# Reshaping a minibinder against dihydrofolate reductase

The starting design is a 71-residue minibinder with four helices, the first of which lies against a hydrophobic patch on its target, dihydrofolate reductase from Lactobacillaceae.

Target sequence: MIALIWAEDQNGLIGANGQLPWHLSADLKRFKRLTLNHPVVMGRKTFASFKRPLPHRQNIVLSRQADLALPASVVQWTDLTALTAYQTAHPDETIFVIGGAAVFEAVLPLADQLYRTRINASYDGDTWMPEIDYNDWQLSDQTPGQSETDPVVTFSFDDFTRRKIDKKS

Starting binder: SSEFNPEMGVLSMAQSDVDETLAGMRASGLSKEEMLAELEATLAVFQEQFGGQDAELEAKLKSAIERVKAM

Predicted starting complex, target first:
Amino acid sequence: MIALIWAEDQNGLIGANGQLPWHLSADLKRFKRLTLNHPVVMGRKTFASFKRPLPHRQNIVLSRQADLALPASVVQWTDLTALTAYQTAHPDETIFVIGGAAVFEAVLPLADQLYRTRINASYDGDTWMPEIDYNDWQLSDQTPGQSETDPVVTFSFDDFTRRKIDKKS
Amino acid sequence: SSEFNPEMGVLSMAQSDVDETLAGMRASGLSKEEMLAELEATLAVFQEQFGGQDAELEAKLKSAIERVKAM
């Protein structure tokens, strides 16, 4: 299974200057809970934003850059063929793609699941989630939430599965 | 990655417990003084931007600082 996981505001914003413009403890806990003990695939800029490799997850950087300086524990994949080969070799495992926008766009045609956090607010930023045709996706679960303190920000955890439509067209 | 960024430290602290955080800093070659400086700057940025919004994370940062001081 290939899954995309991200949080976005009402306008699809996912980042500002390599940072999240919000802090939602419930979203960070959900991210850890879902991804823990799974491979996590990300672009170089997203990897840099964590300062250090995410613990207890195989960190994988998708980049064509030669001579990329990565910690010994971090795997580099140079194209999507490594992703599809891994999925074929591990059919019962979920691979989480965690950003950024270019990596989401490249992997979206291959994704089986979406884990979206939708934040009911608008922020200023510079990076947006690529467009998704939600007609191809079935909402399988939705959990409402809110920030712990004022100002209260509401959000939902939206889980999607790709509709069982023949992909050979 | 060659430059310290306190805002990135907040994301790292949210994804790690205190033991994992300190182990990661030591594995990166940080001295006690460098570890303390990074944690204190991270706490200051968190309190300035998101103060009061995550008491658990704030307590985790404070706990990490006290453990480094006691090293």
């Amino acid at each position: 299974m290939i899954a995309l996981i991200w949080a976005e505001d009402q306008n699809g914003l996912i980042g500002a200057n390599g940072q999240l413009p919000w802090h939602l403890s419930a979203d960070l806990k959900r991210f850890k809970r879902l991804t823990l003990n799974h491979p996590v695939v990300m672009g170089r800029k997203t990897f840099a934003s964590f300062k250090r490799p995410l613990p207890h997850r195989q960190n994988i950087v998708l980049s064509r850059q030669a001579d990329l300086a990565l910690p010994a524990s971090v795997v580099q994949w140079t194209d999507l063929t490594a992703l599809t080969a891994y999925q074929t070799a591990h059919p019962d495992e979920t691979i989480f793609v965690i950003g950024g926008a270019a990596v989401f766009e490249a992997v979206l045609p291959l994704a089986d699941q979406l884990y979206r956090t939708r934040i009911n607010a608008s922020y200023d930023g510079d990076t947006w989630m690529p467009e998704i045709d939600y007609n191809d996706w079935q909402l399988s679960d939705q959990t409402p939430g809110q920030s712990e303190t004022d100002p209260v920000v509401t959000f939902s955890f939206d889980d999607f599965t790709r509709r069982k439509i023949d992909k050979k067209s | 990655s060659s430059e310290f960024n306190p805002e990135m430290g907040v994301l790292s602290m949210a994804q790690s417990d205190v033991d994992e955080t300190l182990a990661g800093m030591r594995a990166s070659g940080l001295s006690k003084e460098e570890m303390l400086a990074e944690l204190e700057a991270t706490l200051a940025v968190f309190q300035e931007q998101f103060g009061g919004q995550d008491a658990e994370l704030e307590a985790k940062l404070k706990s990490a600082i006290e453990r480094v001081k006691a090293m």

Every structure and binding outcome here is computed, with no experimental measurement behind it.

Along helix 1, binder M8 rests on target A48 and S49, L11 on target F50, and A14 on target L28. Binder Q15 fits against target F31 and L54 while hydrogen bonding to R57 and the backbone of L28. Around this core, binder E20 hydrogen bonds to target H56, and binder F46, F50 and D54 gather at target H23. Salt bridges join binder E38 to target R52 and binder E56 to target K29.

Each round modifies the best design so far, and its changes carry forward only if the result is superior by the score.

## Round 1: Positions 20 and 38

The binder changes E to N at position 20 and E to R at position 38. The result is a large predicted loss.

The original glutamates meet target H56 and R52. The variant has no reliable placement, so its contacts are unknown. Arginine could repel target R52, but this round cannot separate the two changes.

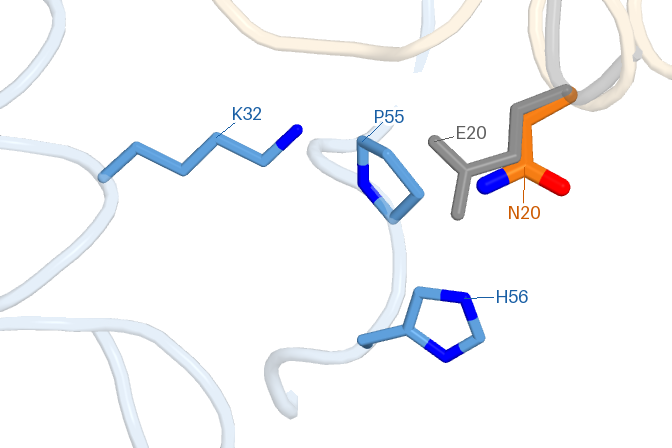
E to N at position 20, overlaid on the earlier pose near target K32, P55 and H56, with the old side chain gray, the new one orange and target residues blue. The close-ups each come from a single predicted structure, whose polar contacts are dashed; the discussion ignores those that don't recur across predictions.

## Round 2: Positions 7, 15, 28 and 38

E to T at position 7, Q to Y at 15, S to D at 28 and E to Y at 38 together are predicted to destabilize the complex.

Binder E7 originally touches target Q19, while S28 grazes target R52. No dependable pose emerges afterward. Tyrosine may fit poorly into the hydrogen bonding network of binder Q15, and it cannot replace the salt bridge at position 38.

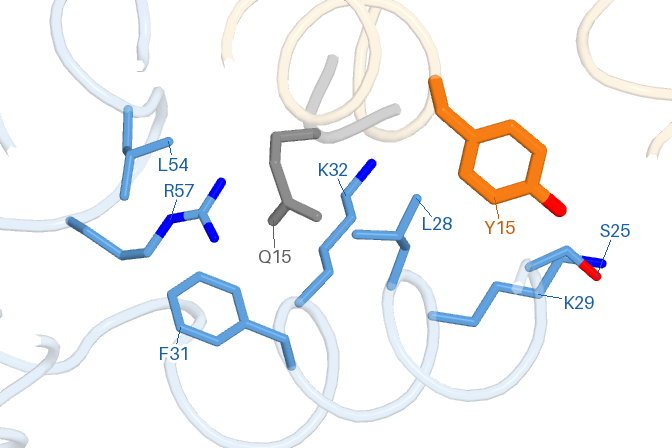
Q to Y at position 15, overlaid on the earlier pose among target L28, F31, K32, L54 and R57.

## Round 3: Position 16

Changing S to I at position 16 makes the design far inferior by the score.

This loop serine only brushes target K32 and P55, and the variant cannot be placed with confidence. The contacts do not explain the loss, though a branched side chain might strain the turn after helix 1.

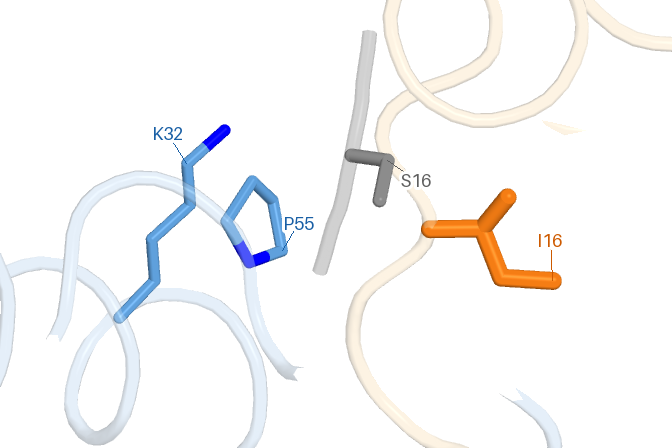
S to I at position 16, overlaid on the earlier pose beside target K32 and P55.

## Round 4: Positions 4, 5, 7 and 11

This round combines F to N at position 4, N to H at 5, E to Q at 7 and L to I at 11. The predicted loss is large.

Beforehand, binder F4 leans on target K51, N5 and E7 lie by target Q19, and L11 meets target F50. The new pose is uncertain. Disrupted packing at positions 4 and 11 is one possible cause.

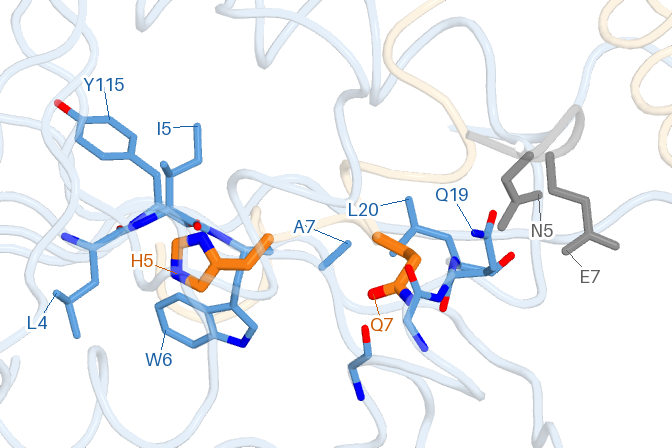
E to Q at position 7 and N to H at 5, overlaid on the earlier pose near target G18, Q19 and L20.

## Round 5: Positions 14, 25, 28 and 30

The changes are A to V at position 14, M to V at 25, S to E at 28 and L to I at 30. They are predicted to destabilize the complex greatly.

Binder A14 sits against target L28, and the others skim target R52. Valine could crowd the interface or weaken helices 1 and 2, but without a trustworthy pose this remains speculation.

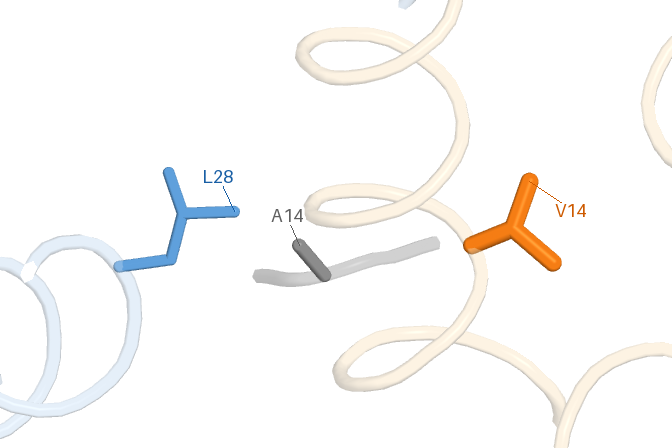
A to V at position 14, overlaid on the earlier pose against target L28.

## Round 6: Position 20

E to N at position 20, now on its own, brings a large predicted loss.

In helix 2, the glutamate lies against target P55 and hydrogen bonds to H56. With asparagine, no clear binding arrangement appears. This change is therefore enough for a loss like that in round 1, perhaps because it removes the negative charge.

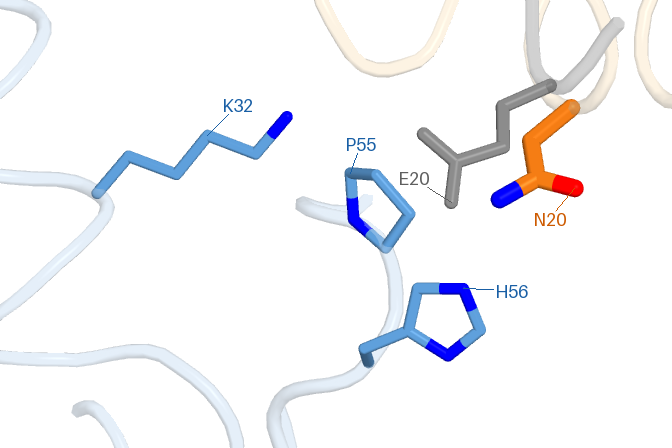
E to N at position 20, overlaid on the earlier pose near target K32, P55 and H56.

## Round 7: Position 20

With E to L at position 20, the design is far inferior by the score.

Leucine could in principle cover target P55, but its side chain cannot hydrogen bond to H56, and the pose is again unresolved. Since neither an amide nor a hydrocarbon substitutes, the acidic group seems to matter.

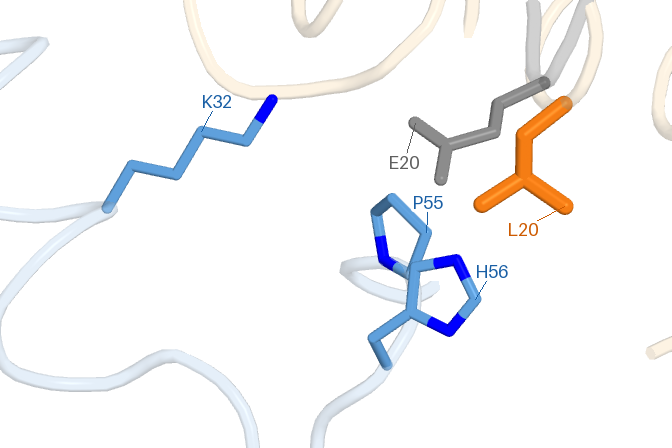
E to L at position 20, overlaid on the earlier pose near target K32, P55 and H56.

## Round 8: Positions 11 and 12

L to F at position 11 and S to F at position 12 are predicted to stabilize the complex. Both carry forward.

Where binder L11 reaches only target F50, F11 also meets L28 and F31. Binder S12 hardly engages the target, whereas F12 settles against target F50, R52, L54 and P55. Nearby, binder M8 trades target A48 for F50. The rings probably fill out the hydrophobic face of helix 1, covering surface that the smaller residues leave open. Their separate contributions are unknown.

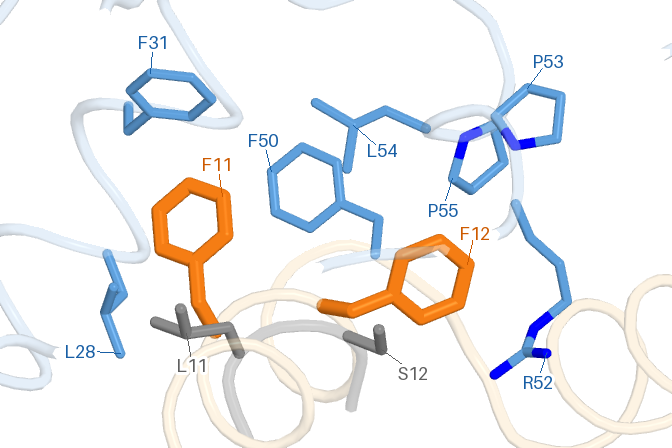
S to F at position 12 and L to F at 11, with target L28, F31, F50, R52, L54 and P55.

## Round 9: Positions 11 and 50

Next come F to H at position 11 and F to Y at position 50 of the binder, for a large predicted loss.

Binder H11 keeps target L28 but loses F31 and F50. In helix 3, binder Y50 keeps target H23 but loses P21 and W22, and binder F46 also parts from H23. Both new rings are more polar, which may suit these surfaces less well.

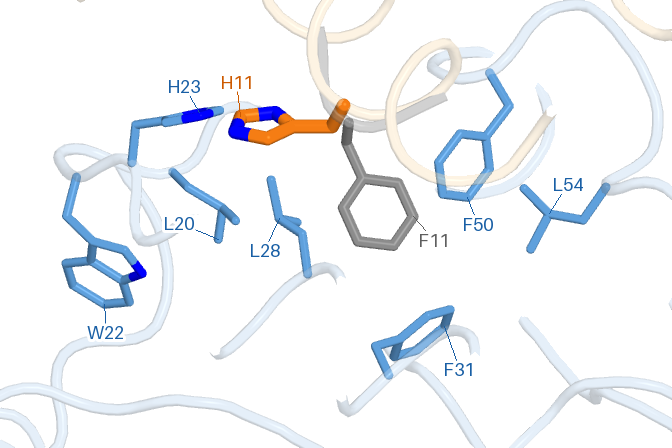
F to H at position 11, with target L28, F31, F50 and L54.

## Round 10: Position 54

D to L at position 54 is predicted to destabilize the complex severely.

This loop aspartate touches target H23 and hydrogen bonds to it. Leucine has a similar branched shape but no polar tip, and the variant lacks a convincing pose. The hydrogen bond or the charge likely matters here.

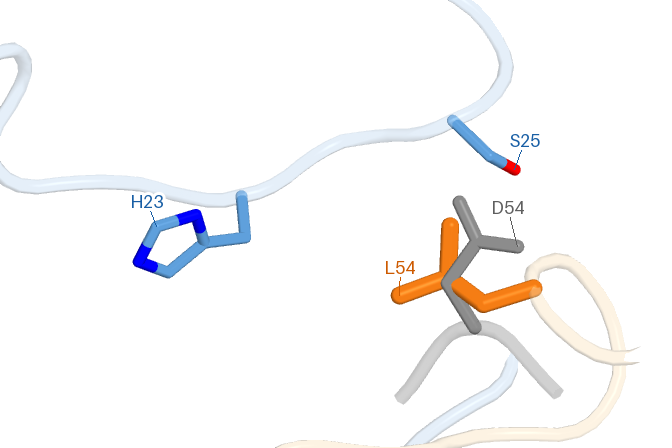
D to L at position 54, with target H23 and S25.

## Round 11: Positions 10 and 53

Pairing V to K at position 10 with Q to L at position 53 gives a large predicted loss.

Both original residues only graze target H23, with Q53 also near target T149, and the variant's placement is unreliable. Such light contacts leave the result unexplained, although a lysine beside the hydrophobic face of helix 1 could be costly to bury.

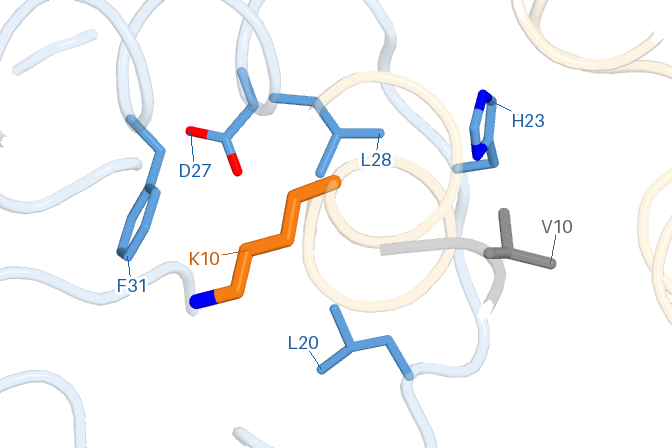
V to K at position 10, overlaid on the earlier pose near target L20, H23, D27, L28 and F31.

## Round 12: Position 56

Changing E to Q at position 56 leaves the design inferior by the score.

The salt bridge from helix 4 to target K29 becomes a hydrogen bond. Because glutamine retains both the reach and the partner, the missing charge is the likely cause.

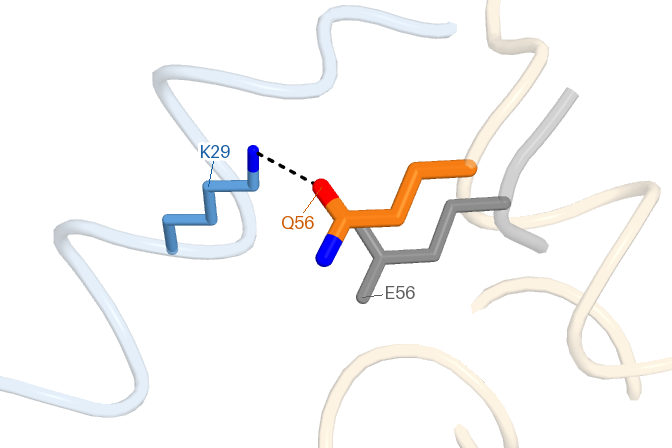
E to Q at position 56, with target K29.

## Round 13: Positions 25 and 56

M to W at position 25 and E to Y at position 56 produce a large predicted loss.

Tryptophan lies more fully against target R52 than methionine does, but tyrosine gives up the K29 salt bridge and finds no lasting partner. Binder F12 and E20 also lose target P55. The added packing apparently cannot make up for all this.

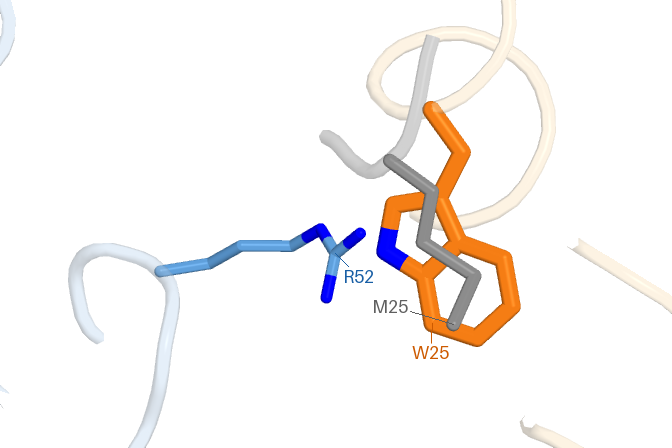
M to W at position 25, with target R52.

## Round 14: Positions 7, 11, 12 and 50

The binder takes E to Q at position 7, F to R at 11, F to Q at 12 and F to Y at 50. It is far inferior by the score.

The pose shifts, though binder Q7 still touches target Q19. Binder R11 loses target L28 and F31, Q12 exchanges target L54 and P55 for K51, and Y50 retains only target H23. Polar side chains seem a poor match for the hydrophobic patch.

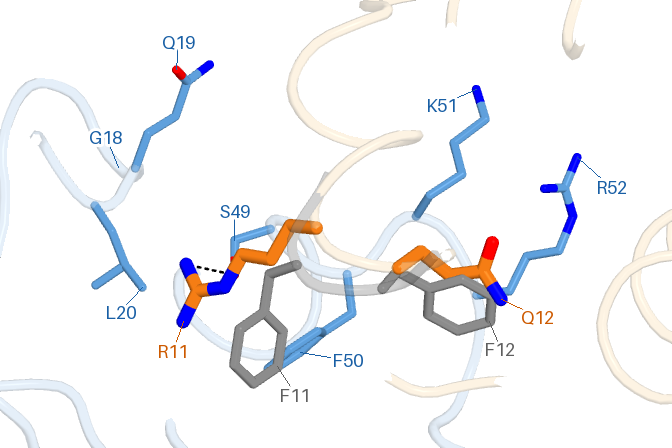
F to Q at position 12 and F to R at 11, with target Q19, S49, F50, K51 and R52.

## Round 15: Position 20

E to D at position 20 yields a predicted gain and joins the best design so far.

Aspartate preserves the contact with target P55 and the hydrogen bond to H56, and now also rests against H56. Elsewhere, binder Q15 adds a hydrogen bond to the backbone of target K32. A shorter acid may let the surfaces sit closer. Asparagine is nearly the same size yet fares badly in round 6, which again points to charge.

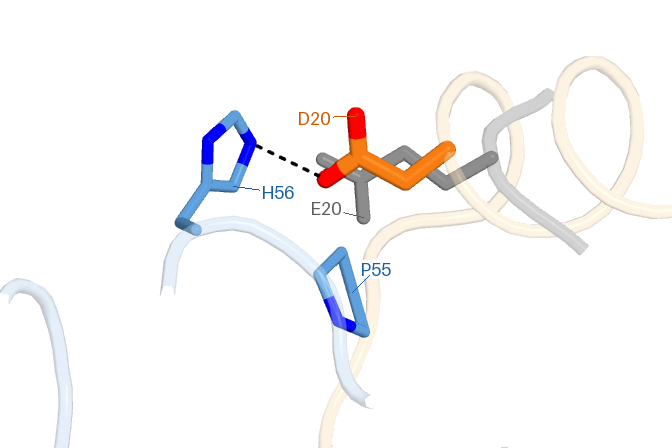
E to D at position 20, with target P55 and H56.

## Round 16: Positions 5, 7, 8 and 11

Together, N to K at position 5, E to L at 7, M to S at 8 and F to V at 11 are predicted to destabilize the complex.

Binder K5 stays peripheral and L7 keeps target Q19, but S8 reaches only target S49 and V11 only target F50. Binder F4 also loses target K51, F12 loses target L54, and Q15 loses its bond to target K32. The smaller side chains probably leave helix 1 underpacked.

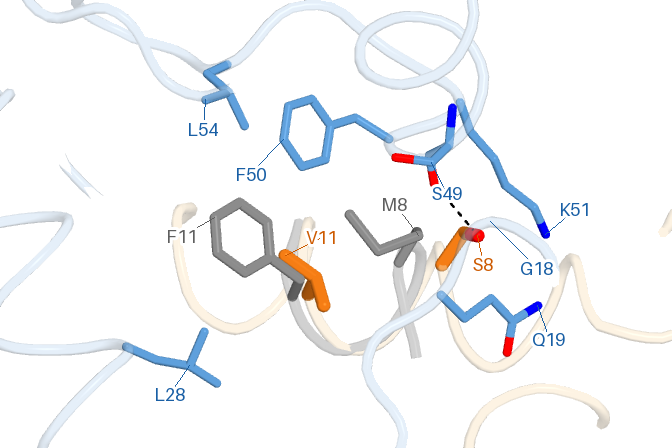
M to S at position 8 and F to V at 11, with target Q19, L28, S49 and F50.

## Round 17: Positions 3, 4, 7 and 49

This round combines E to D at position 3, F to W at 4, E to D at 7 and Q to R at 49. The design is superior by the score, and all four are kept.

Binder D3 now brushes target A48, and W4 takes over the contact with target K51. Binder D7 adds a hydrogen bond to target Q19. In helix 3, where Q49 has no consistent partner, R49 hydrogen bonds to target Q19 and the backbone of L20. Securing this target loop plausibly helps, but no single change can be credited.

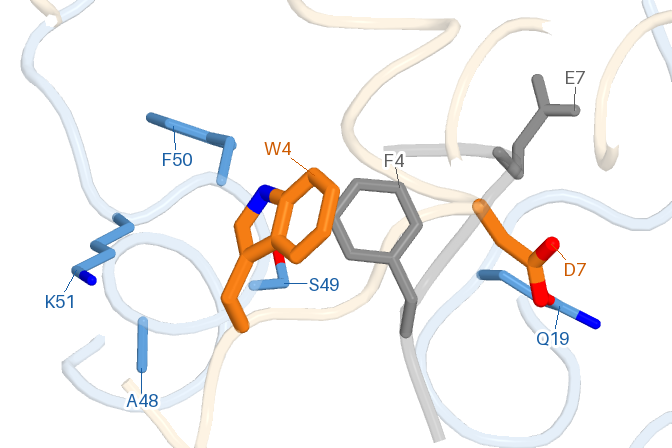
F to W at position 4 and E to D at 7, with the old binder overlaid on the new pose near target Q19, A48 and K51.

## Round 18: Position 7

D to Q at position 7 is about level by the score, so aspartate stays.

Glutamine still touches target Q19, but its hydrogen bond goes to the backbone of target L20 instead. The trade appears even, suggesting that this position does not require a charge.

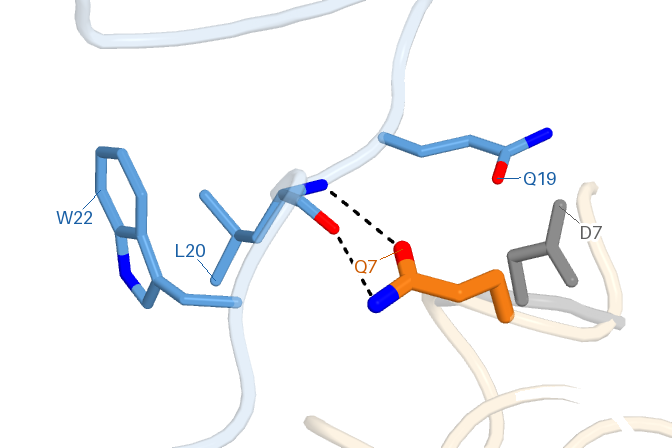
D to Q at position 7, with target Q19, L20 and W22.

## Round 19: Positions 49 and 54

R to Y at position 49 and D to E at position 54 are predicted to destabilize the complex greatly.

Binder Y49 touches target H23 but lacks arginine's bonds to Q19 and L20. Binder E54 leaves target H23 for a hydrogen bond to S25 and a salt bridge with K29. Binder N5 gains a bond to target Q19, but F46 loses target H23, Q53 loses target T149, and binder F50 swaps target W22 for S25. The new contacts seem not to repay the looser hold on the target's H23 loop.

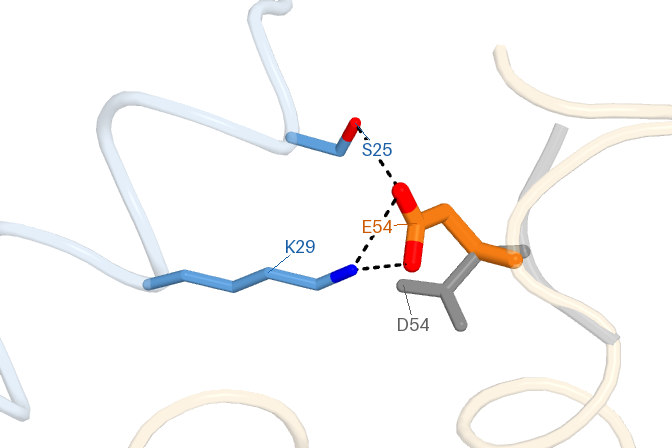
D to E at position 54, with the old binder overlaid on the new pose near target S25 and K29.

## The final design

The best design overall comes from round 17 and includes the changes from rounds 8 and 15. It shows a large predicted gain over the start, with a confidently modelled interface.

Final binder: SSDWNPDMGVFFMAQSDVDDTLAGMRASGLSKEEMLAELEATLAVFQERFGGQDAELEAKLKSAIERVKAM

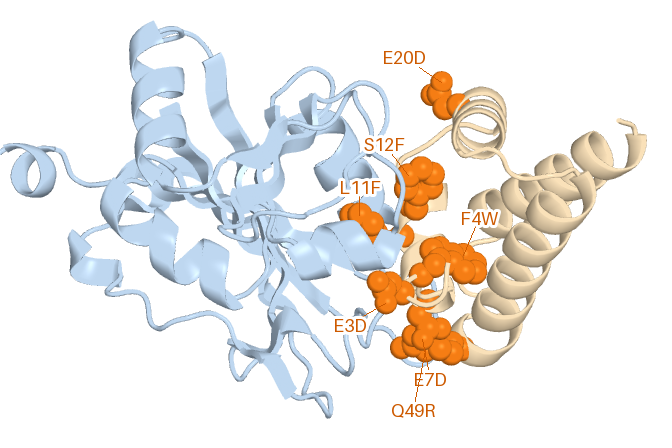
The whole final complex, with the target pale blue, the binder pale orange and side chains that differ from the start as orange spheres.

## What this target wants from a binder

The predictions favor a well-filled hydrophobic face on helix 1. Phenylalanines at binder positions 11 and 12 cover target L28, F31, F50, L54 and P55, flanked by binder M8, a small A14 and the hydrogen bonding Q15. Every variant that makes this face smaller or more polar shows a predicted loss, though always with several changes at once.

At the rim, single changes give the clearest evidence, and they favor acids: aspartate at binder position 20 for target H56, aspartate at 54 for target H23, and glutamate at 56 for target K29. Binder E38 keeps its salt bridge to target R52 but is never tested alone.

Along the target loop from Q19 to H23, the favored design offers a hydrogen bonding aspartate or glutamine at position 7, arginine at 49, and phenylalanines at 46 and 50. An aromatic residue at binder position 4 covers target K51.

The predictions argue against neutralizing the acids at 20, 54 and 56, replacing the loop serine at 16 with isoleucine, or adding new contacts at the expense of those around target H23 and P55.